# Editing a nanobody against a bacterial ParB/Sulfiredoxin domain-containing protein

The target was a bacterial ParB/Sulfiredoxin domain-containing protein: MSDPLKPLHSDTSLVKSKLEYFSSLSDGALKASLQPGQKDSLKARPDGTLLDGHHRIAILRSRGVDVDALPREIIAKN

The starting nanobody, numbered sequentially along its chain, was: EVQLVESGGGVVQPGGSLRLSCVASRIPPSLFVNAWYRQTPGNQRDWLATIFPSGVRIYADSVKGRFTVSRDNAKNTVYLQMNSLRPEDTALYYCRDAYFSYWGQGTLVTVSS

Modelled complex:
Amino acid sequence: MSDPLKPLHSDTSLVKSKLEYFSSLSDGALKASLQPGQKDSLKARPDGTLLDGHHRIAILRSRGVDVDALPREIIAKN
Amino acid sequence: EVQLVESGGGVVQPGGSLRLSCVASRIPPSLFVNAWYRQTPGNQRDWLATIFPSGVRIYADSVKGRFTVSRDNAKNTVYLQMNSLRPEDTALYYCRDAYFSYWGQGTLVTVSS
């Protein structure tokens, strides 16, 4: 798998309403929504820089989930 | 190095209240995503609550309505207010910085008559 996910945003850049919405979901629901092939799958560069999934990853990480082990779509440059 | 120091644990009767504190050092408040956990012997640490620097709070279902997390950024301190305590709340309580993944040493809460 790729490098550990790099936090791109401080919490102050995360949208409060999205944090509230996603925090109402179980870990399983959050993980399922991040699976490759989903519309809003977890997307990162090869070096681990997050491109999509910031809110869900922030929540899962705070709940003790090993987010670096989650499947991701690798997005090369462009 | 980030340091987290928990305090406020003790012995309390069922139905009682306690307030735990977690003082963080060497981490700016804007980066400090605090999470509270607890652990009983032989079990994994259970997530209880998170407070983000923005003030957004999230809770595990098991503690909603009884526990409240809050923060005082001027003191770089996070609090866990525990009300309506039950014997099953007896555990070692940990403060964690989710951003850098540092843990405190834990503070013991015993709920017993």

All structures and binding effects here were computed, so however believable they seem, they remain unmeasured predictions.

## A35L, P53L and V56Y

The first candidate combined A35L in CDR1 with P53L and V56Y in CDR2, and predicted affinity fell sharply. Ala35 had grazed the target's Ser62, Pro53 had met its Asp11, and Val56 had rested against its Lys16, Leu19 and Glu20. With all three enlarged, no reliable binding position emerged, possibly because of crowding.

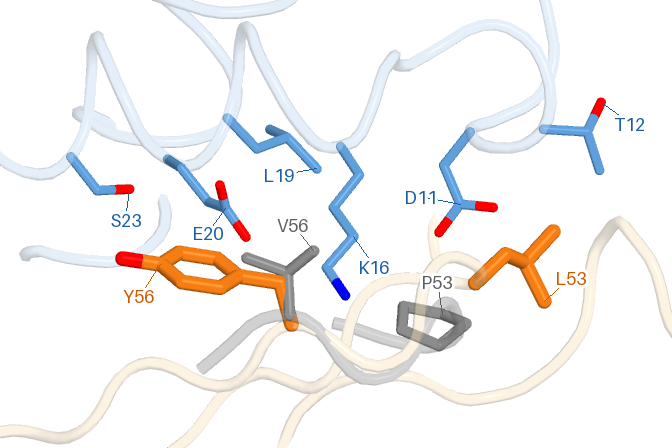
V56Y and P53L near target Asp11, Lys16, Leu19 and Glu20, with old side chains gray, new ones orange and target residues blue. Throughout, dashed lines are the polar contacts of just the one model drawn; the text follows the consensus of the predictions, so the two can differ.

## A98T

A98T, in CDR3, left predicted affinity about the same. Threonine lay against the target's Ser62 as alanine had, so its extra bulk seemed tolerated but unrewarded. The starting design remained the parent sequence.

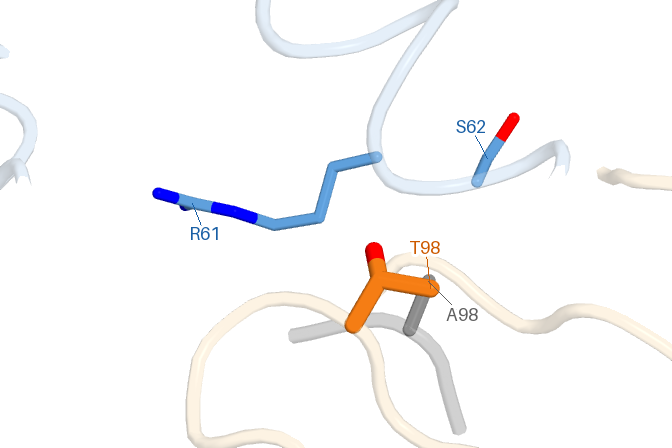
A98T beside target Arg61 and Ser62.

## T50F, P53I and Y99R

With T50F, P53I and Y99R, predicted affinity dropped steeply. Thr50 in CDR2 had hydrogen-bonded to the target's Ser62, which phenylalanine's side chain cannot do. Pro53 and Tyr99 had touched target Asp11 and Pro7, respectively. The modelled complex became uncertain, leaving the blame unassigned.

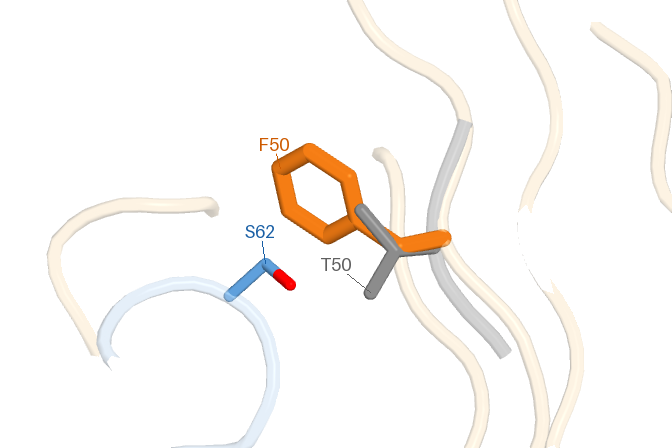
T50F beside target Ser62.

## T50I

T50I alone caused a large fall in predicted affinity. Isoleucine branches like threonine but is bigger and lacks the hydroxyl suited to bonding with the target's Ser62. No convincing complex formed, suggesting that this position needs a small polar side chain.

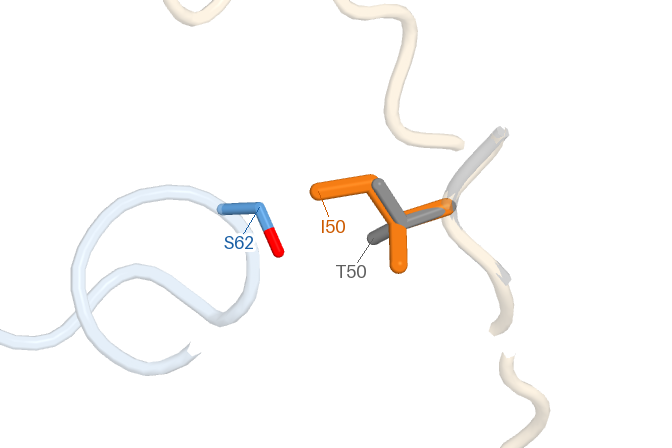
T50I laid onto the earlier design's pose, beside target Ser62.

## A35L and Y99S

Pairing A35L with Y99S also lowered predicted affinity greatly. Leucine added bulk near the target's Ser62, while serine removed the ring that had met its Pro7. The nanobody could not be placed reliably, and either edit might have been responsible.

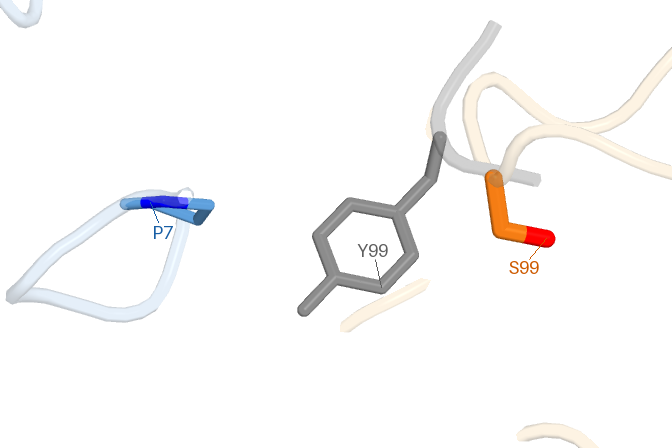
Y99S near target Pro7.

## F52L and V56P

Predicted affinity fell heavily under F52L and V56P. Phe52 in CDR2 had covered a hydrophobic patch formed by the target's Leu19, Ala58 and Ile59, with Val56 alongside at Leu19. Leucine offers less surface and proline constrains the backbone, so either could explain why no dependable fit was found.

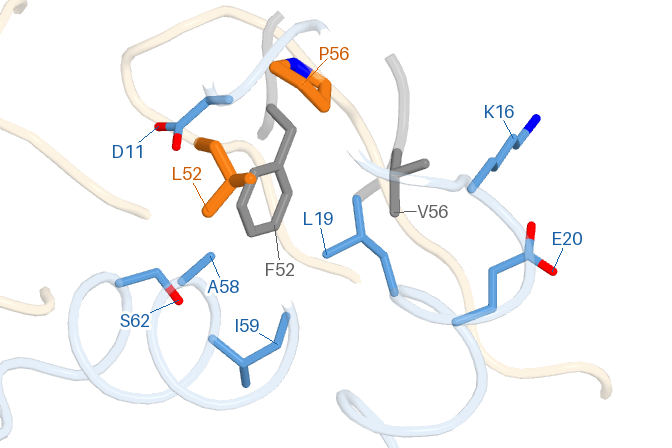
F52L and V56P near target Lys16, Leu19, Glu20, Ala58 and Ile59.

## F52N, V56Q and A98Q

The candidate carrying F52N, V56Q and A98Q showed a steep decline in predicted affinity. Polar amides replaced the greasy side chains facing the target's Leu19, and a longer residue replaced the alanine beside its Ser62. The binding position became uncertain, plausibly because amides cover hydrophobic surfaces poorly.

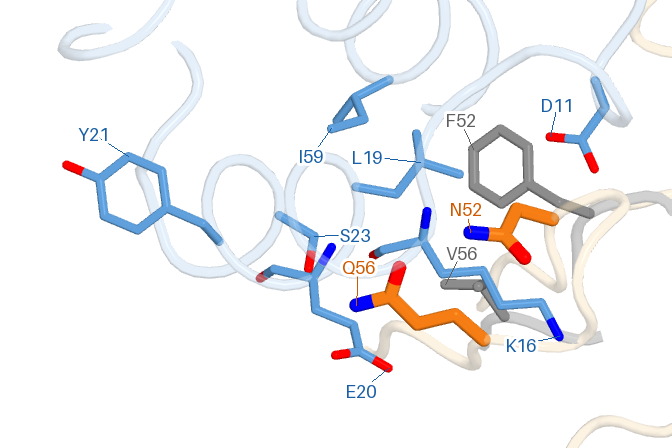
F52N and V56Q laid onto the earlier design's pose, near target Lys16, Leu19, Glu20 and Ile59.

## V33I

V33I, in CDR1, raised predicted affinity. Valine had lightly touched the target's Asp11 and Ser62, whereas isoleucine brushed its Leu14, Ala58 and Ser62. The nanobody's Ala35 also settled against Ser62, although Pro53 lost contact with Asp11. A little more reach toward nonpolar residues may have improved the fit, and this candidate became the parent sequence.

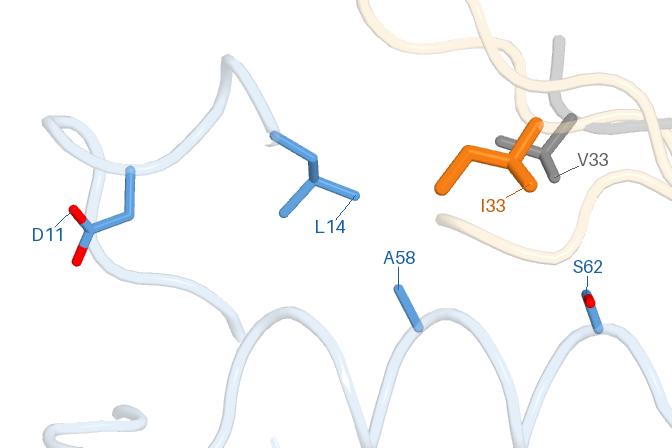
V33I among target Asp11, Leu14, Ala58 and Ser62.

## Y99T

Predicted affinity rose again with Y99T in CDR3. Tyrosine had leaned on the target's Pro7 and made a backbone hydrogen bond to its Arg61, while threonine only skimmed Pro7, Leu8 and Arg61. The nanobody's Phe100 took over the Pro7 contact, so a smaller residue may have let the loop settle differently. The edit was carried forward.

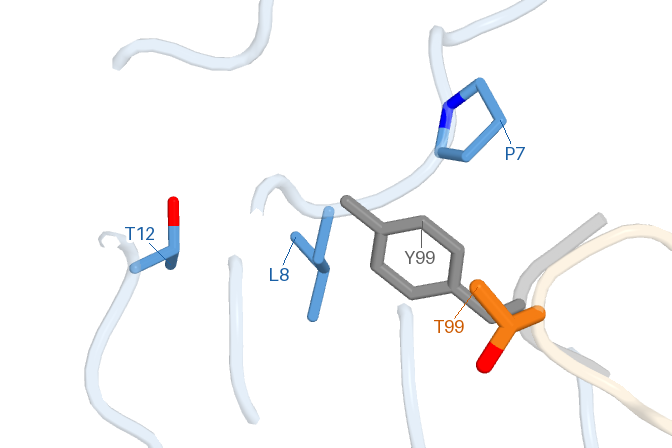
Y99T near target Pro7, Leu8 and Thr12.

## S54N

S54N, in CDR2, made no real difference to predicted affinity. Serine had just reached the target's Leu19. Asparagine hydrogen-bonded to the backbone of target Leu14 and lay against Lys16, bonding to it through the nanobody's backbone. Val56 lost its contact with target Glu20, perhaps offsetting those gains, and the edit was not kept.

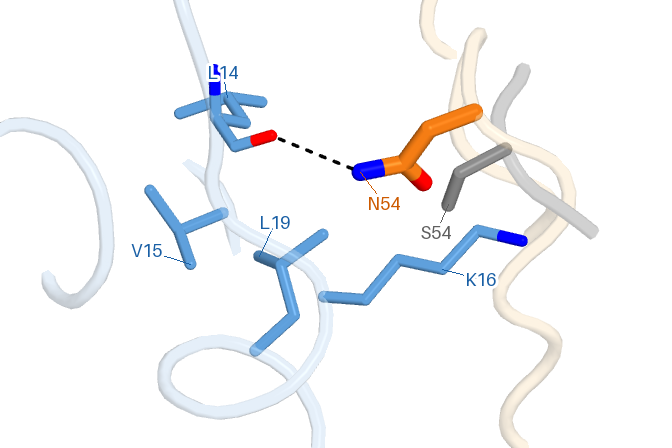
S54N near target Leu14, Lys16 and Leu19.

## L31V, T50P and T99N

Together, L31V, T50P and T99N sent predicted affinity far down. Leu31 in CDR1 had touched the target's Ser10, and Thr99 had made only light contacts. No trustworthy complex remained. Proline removed the hydroxyl facing target Ser62, making T50P a suspect, though it was not tested alone.

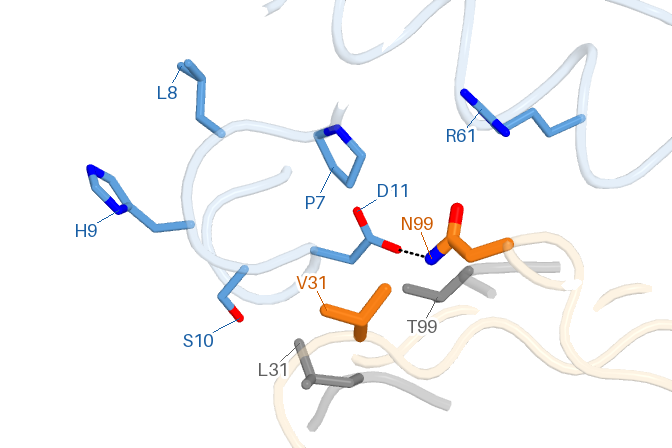
T99N and L31V near target Pro7, Leu8, Ser10 and Arg61.

## S54N, I58N and A98T

Combining S54N, I58N and A98T increased predicted affinity, and all three entered the parent sequence. Ile58 in CDR2 had simply rested on the target's Ser23. Asparagine kept that contact and added hydrogen bonds to the Ser23 backbone and to target Arg63, suiting this polar spot. Asn54 met target Lys16 and Thr98 stayed against Ser62, while Leu31 and Phe100 lost their contacts with target Ser10 and Pro7.

Since S54N and A98T had each been neutral earlier, I58N was a plausible contributor, but the gain could have required the combination.

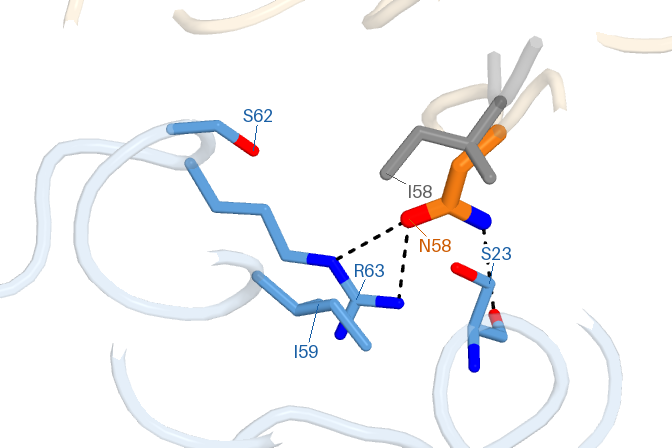
I58N near target Ser23 and Arg63.

## N34M

Predicted affinity held steady with N34M in CDR1. Neither side chain made lasting contact with the target, which probably explained the indifference. The parent sequence kept asparagine.

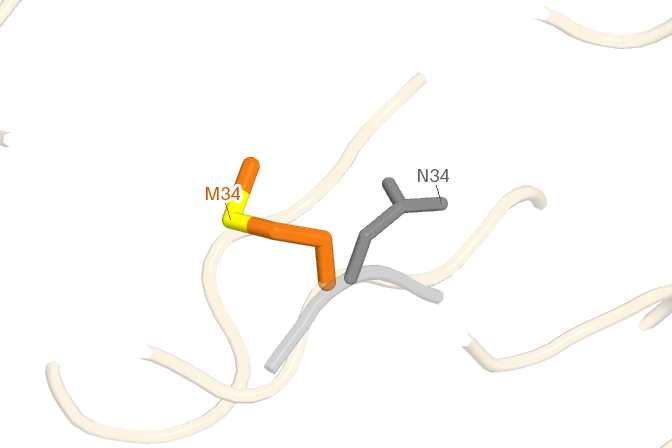
N34M, with no target residue close enough to be drawn.

## A35M, T50S and N54A

A35M, T50S and N54A produced a large fall in predicted affinity. Met35 pressed more closely on the target's Ser62, Ser50 still hydrogen-bonded to it, and Ala54 stayed against target Lys16. Phe52 and Asn58 even gained contacts.

However, the nanobody's framework residue Tyr37 lost its hydrogen bonds to the backbone of target Ser62 and Gly64, along with its packing against Gly64. The bulky methionine may have disturbed this region, although the edits were not separated.

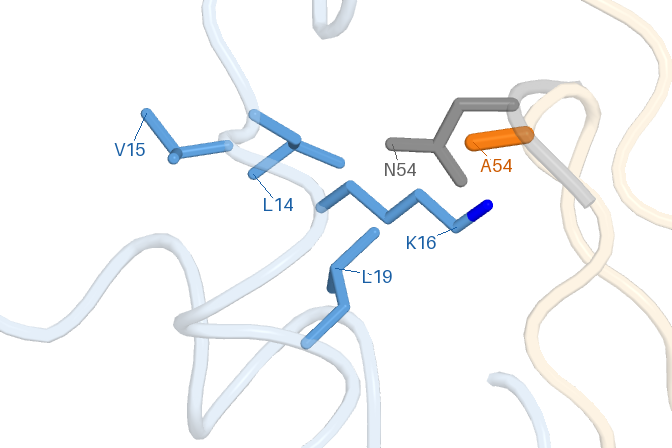
N54A near target Leu14, Val15, Lys16 and Leu19.

## F52L and T98S

Under F52L and T98S, predicted affinity plunged. Both edits trimmed side chains, Phe52 against the target's Leu19 and Ile59 and Thr98 against its Ser62, and no credible binding position was found. Because position 98 had already accommodated a small alanine, losing the aromatic ring seemed the likelier cause.

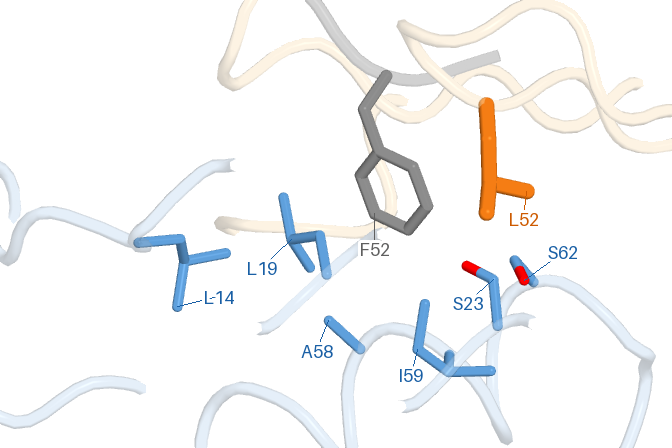
F52L near target Leu19, Ala58 and Ile59.

## S101G

S101G, in CDR3, left predicted affinity essentially unchanged and was not adopted. Neither residue touched the target consistently. The nanobody's Arg96 lost its hydrogen bond to the backbone of target Arg61, apparently at little cost.

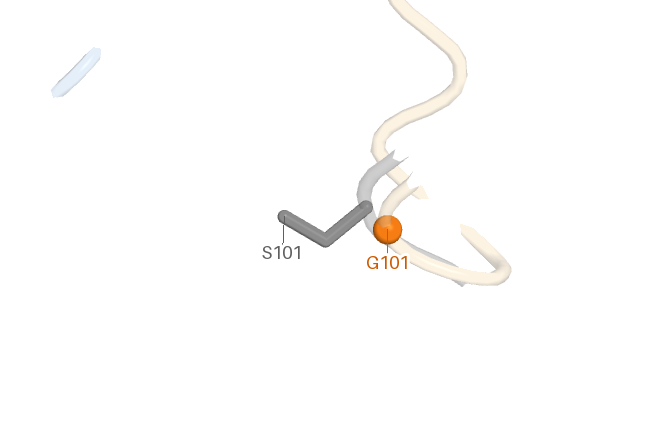
S101G, with no target residue near enough to be shown.

## F52I and N58Q

A steep fall in predicted affinity followed F52I and N58Q. Isoleucine replaced the flat ring over the target's Leu19 and Ile59, while glutamine lengthened the side chain that had bonded to its Ser23 and Arg63. The complex could not be modelled convincingly, which again cast suspicion on replacing Phe52 without isolating it.

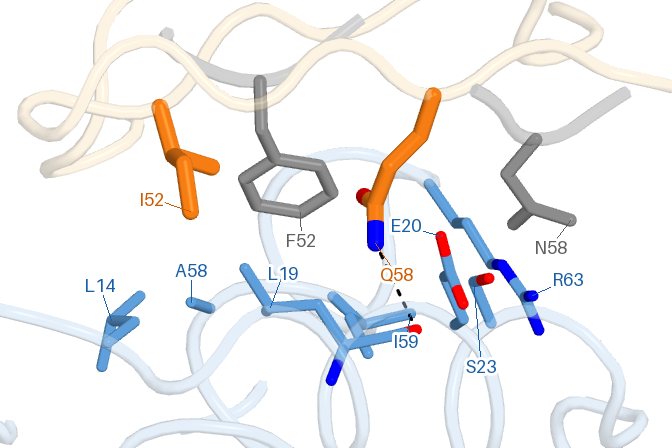
F52I and N58Q near target Leu19, Ser23, Ile59 and Arg63.

## N58A

With N58A, predicted affinity stayed about level. Alanine only brushed the target's Ser23, giving up asparagine's hydrogen bonds there and to Arg63. Tyr37 also lost its hold on target Gly64, and Trp47 lost a bond to the Ser62 backbone. The contacts did not explain the neutral result, which suggested that Asn58's bonds were dispensable. Asparagine stayed in the parent sequence.

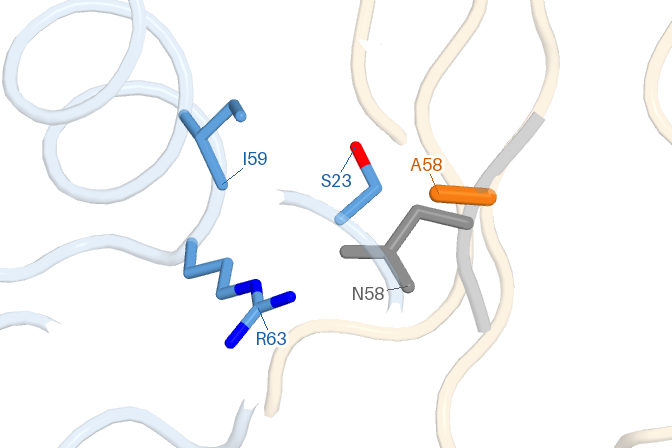
N58A near target Ser23, Ile59 and Arg63.

## N54S and R57L

N54S and R57L, both in CDR2, lifted predicted affinity and were kept. The restored serine touched the target's Lys16 and Leu19 lightly, where asparagine had lain against Lys16. Neither arginine nor leucine at position 57 contacted the target steadily. An indirect effect on the loop was possible, but the contacts offered no clear explanation.

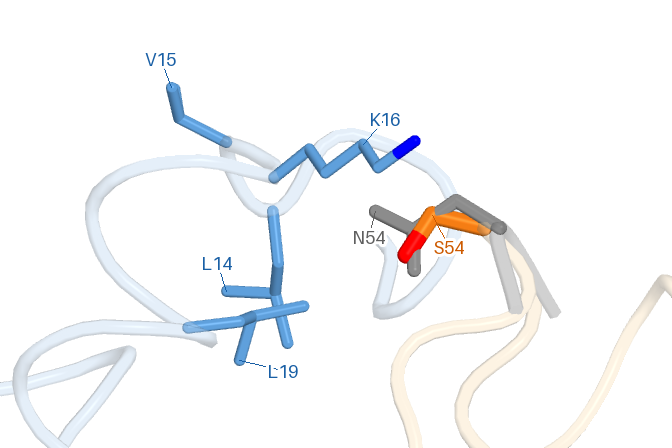
N54S near target Lys16 and Leu19.

## What this target wants from a binder

That last candidate was the best overall, with predicted affinity far above the start and a confidently modelled interface. It carried V33I, R57L, I58N, A98T and Y99T: EVQLVESGGGVVQPGGSLRLSCVASRIPPSLFINAWYRQTPGNQRDWLATIFPSGVLNYADSVKGRFTVSRDNAKNTVYLQMNSLRPEDTALYYCRDTTFSYWGQGTLVTVSS

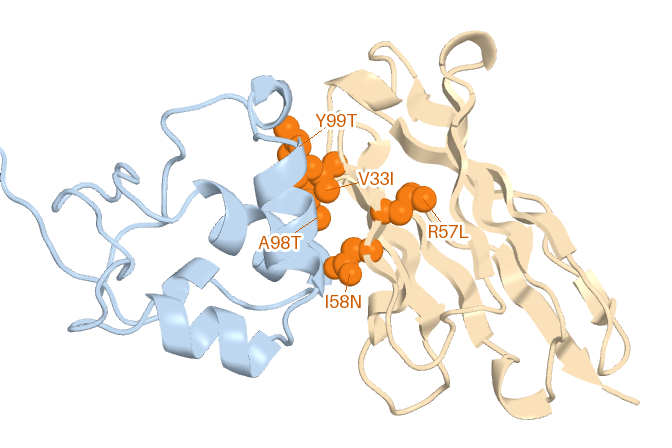
The final complex, with the target pale blue, the binder pale orange and side chains differing from the start as orange spheres.

The predictions favored a close, partly polar fit around the target's Ser62, at the end of a helix. The nanobody's Thr50 hydrogen-bonded to that serine and Thr98 lay against it and Arg61. From the framework, Tyr37 bonded to the backbone of target Ser62 and Gly64, while Trp47 rested on Arg63.

They also favored hydrophobic cover for the target's Leu19 and Ile59, supplied by aromatic Phe52, with compact Val56 alongside against Lys16, Leu19 and Glu20. Isoleucine at 33 and threonine at 99 each raised predicted affinity as single edits, and both met target Asp11 in the final model, Thr99 through a hydrogen bond. Position 58 accepted asparagine or alanine beside target Ser23.

The clearest thing to avoid was a larger, nonpolar residue in place of Thr50. Enlarging Ala35 or replacing Phe52 or Val56 always accompanied large predicted losses too, though only in combination with other edits. Extra hydrogen bonds alone did not guarantee a rise in predicted affinity.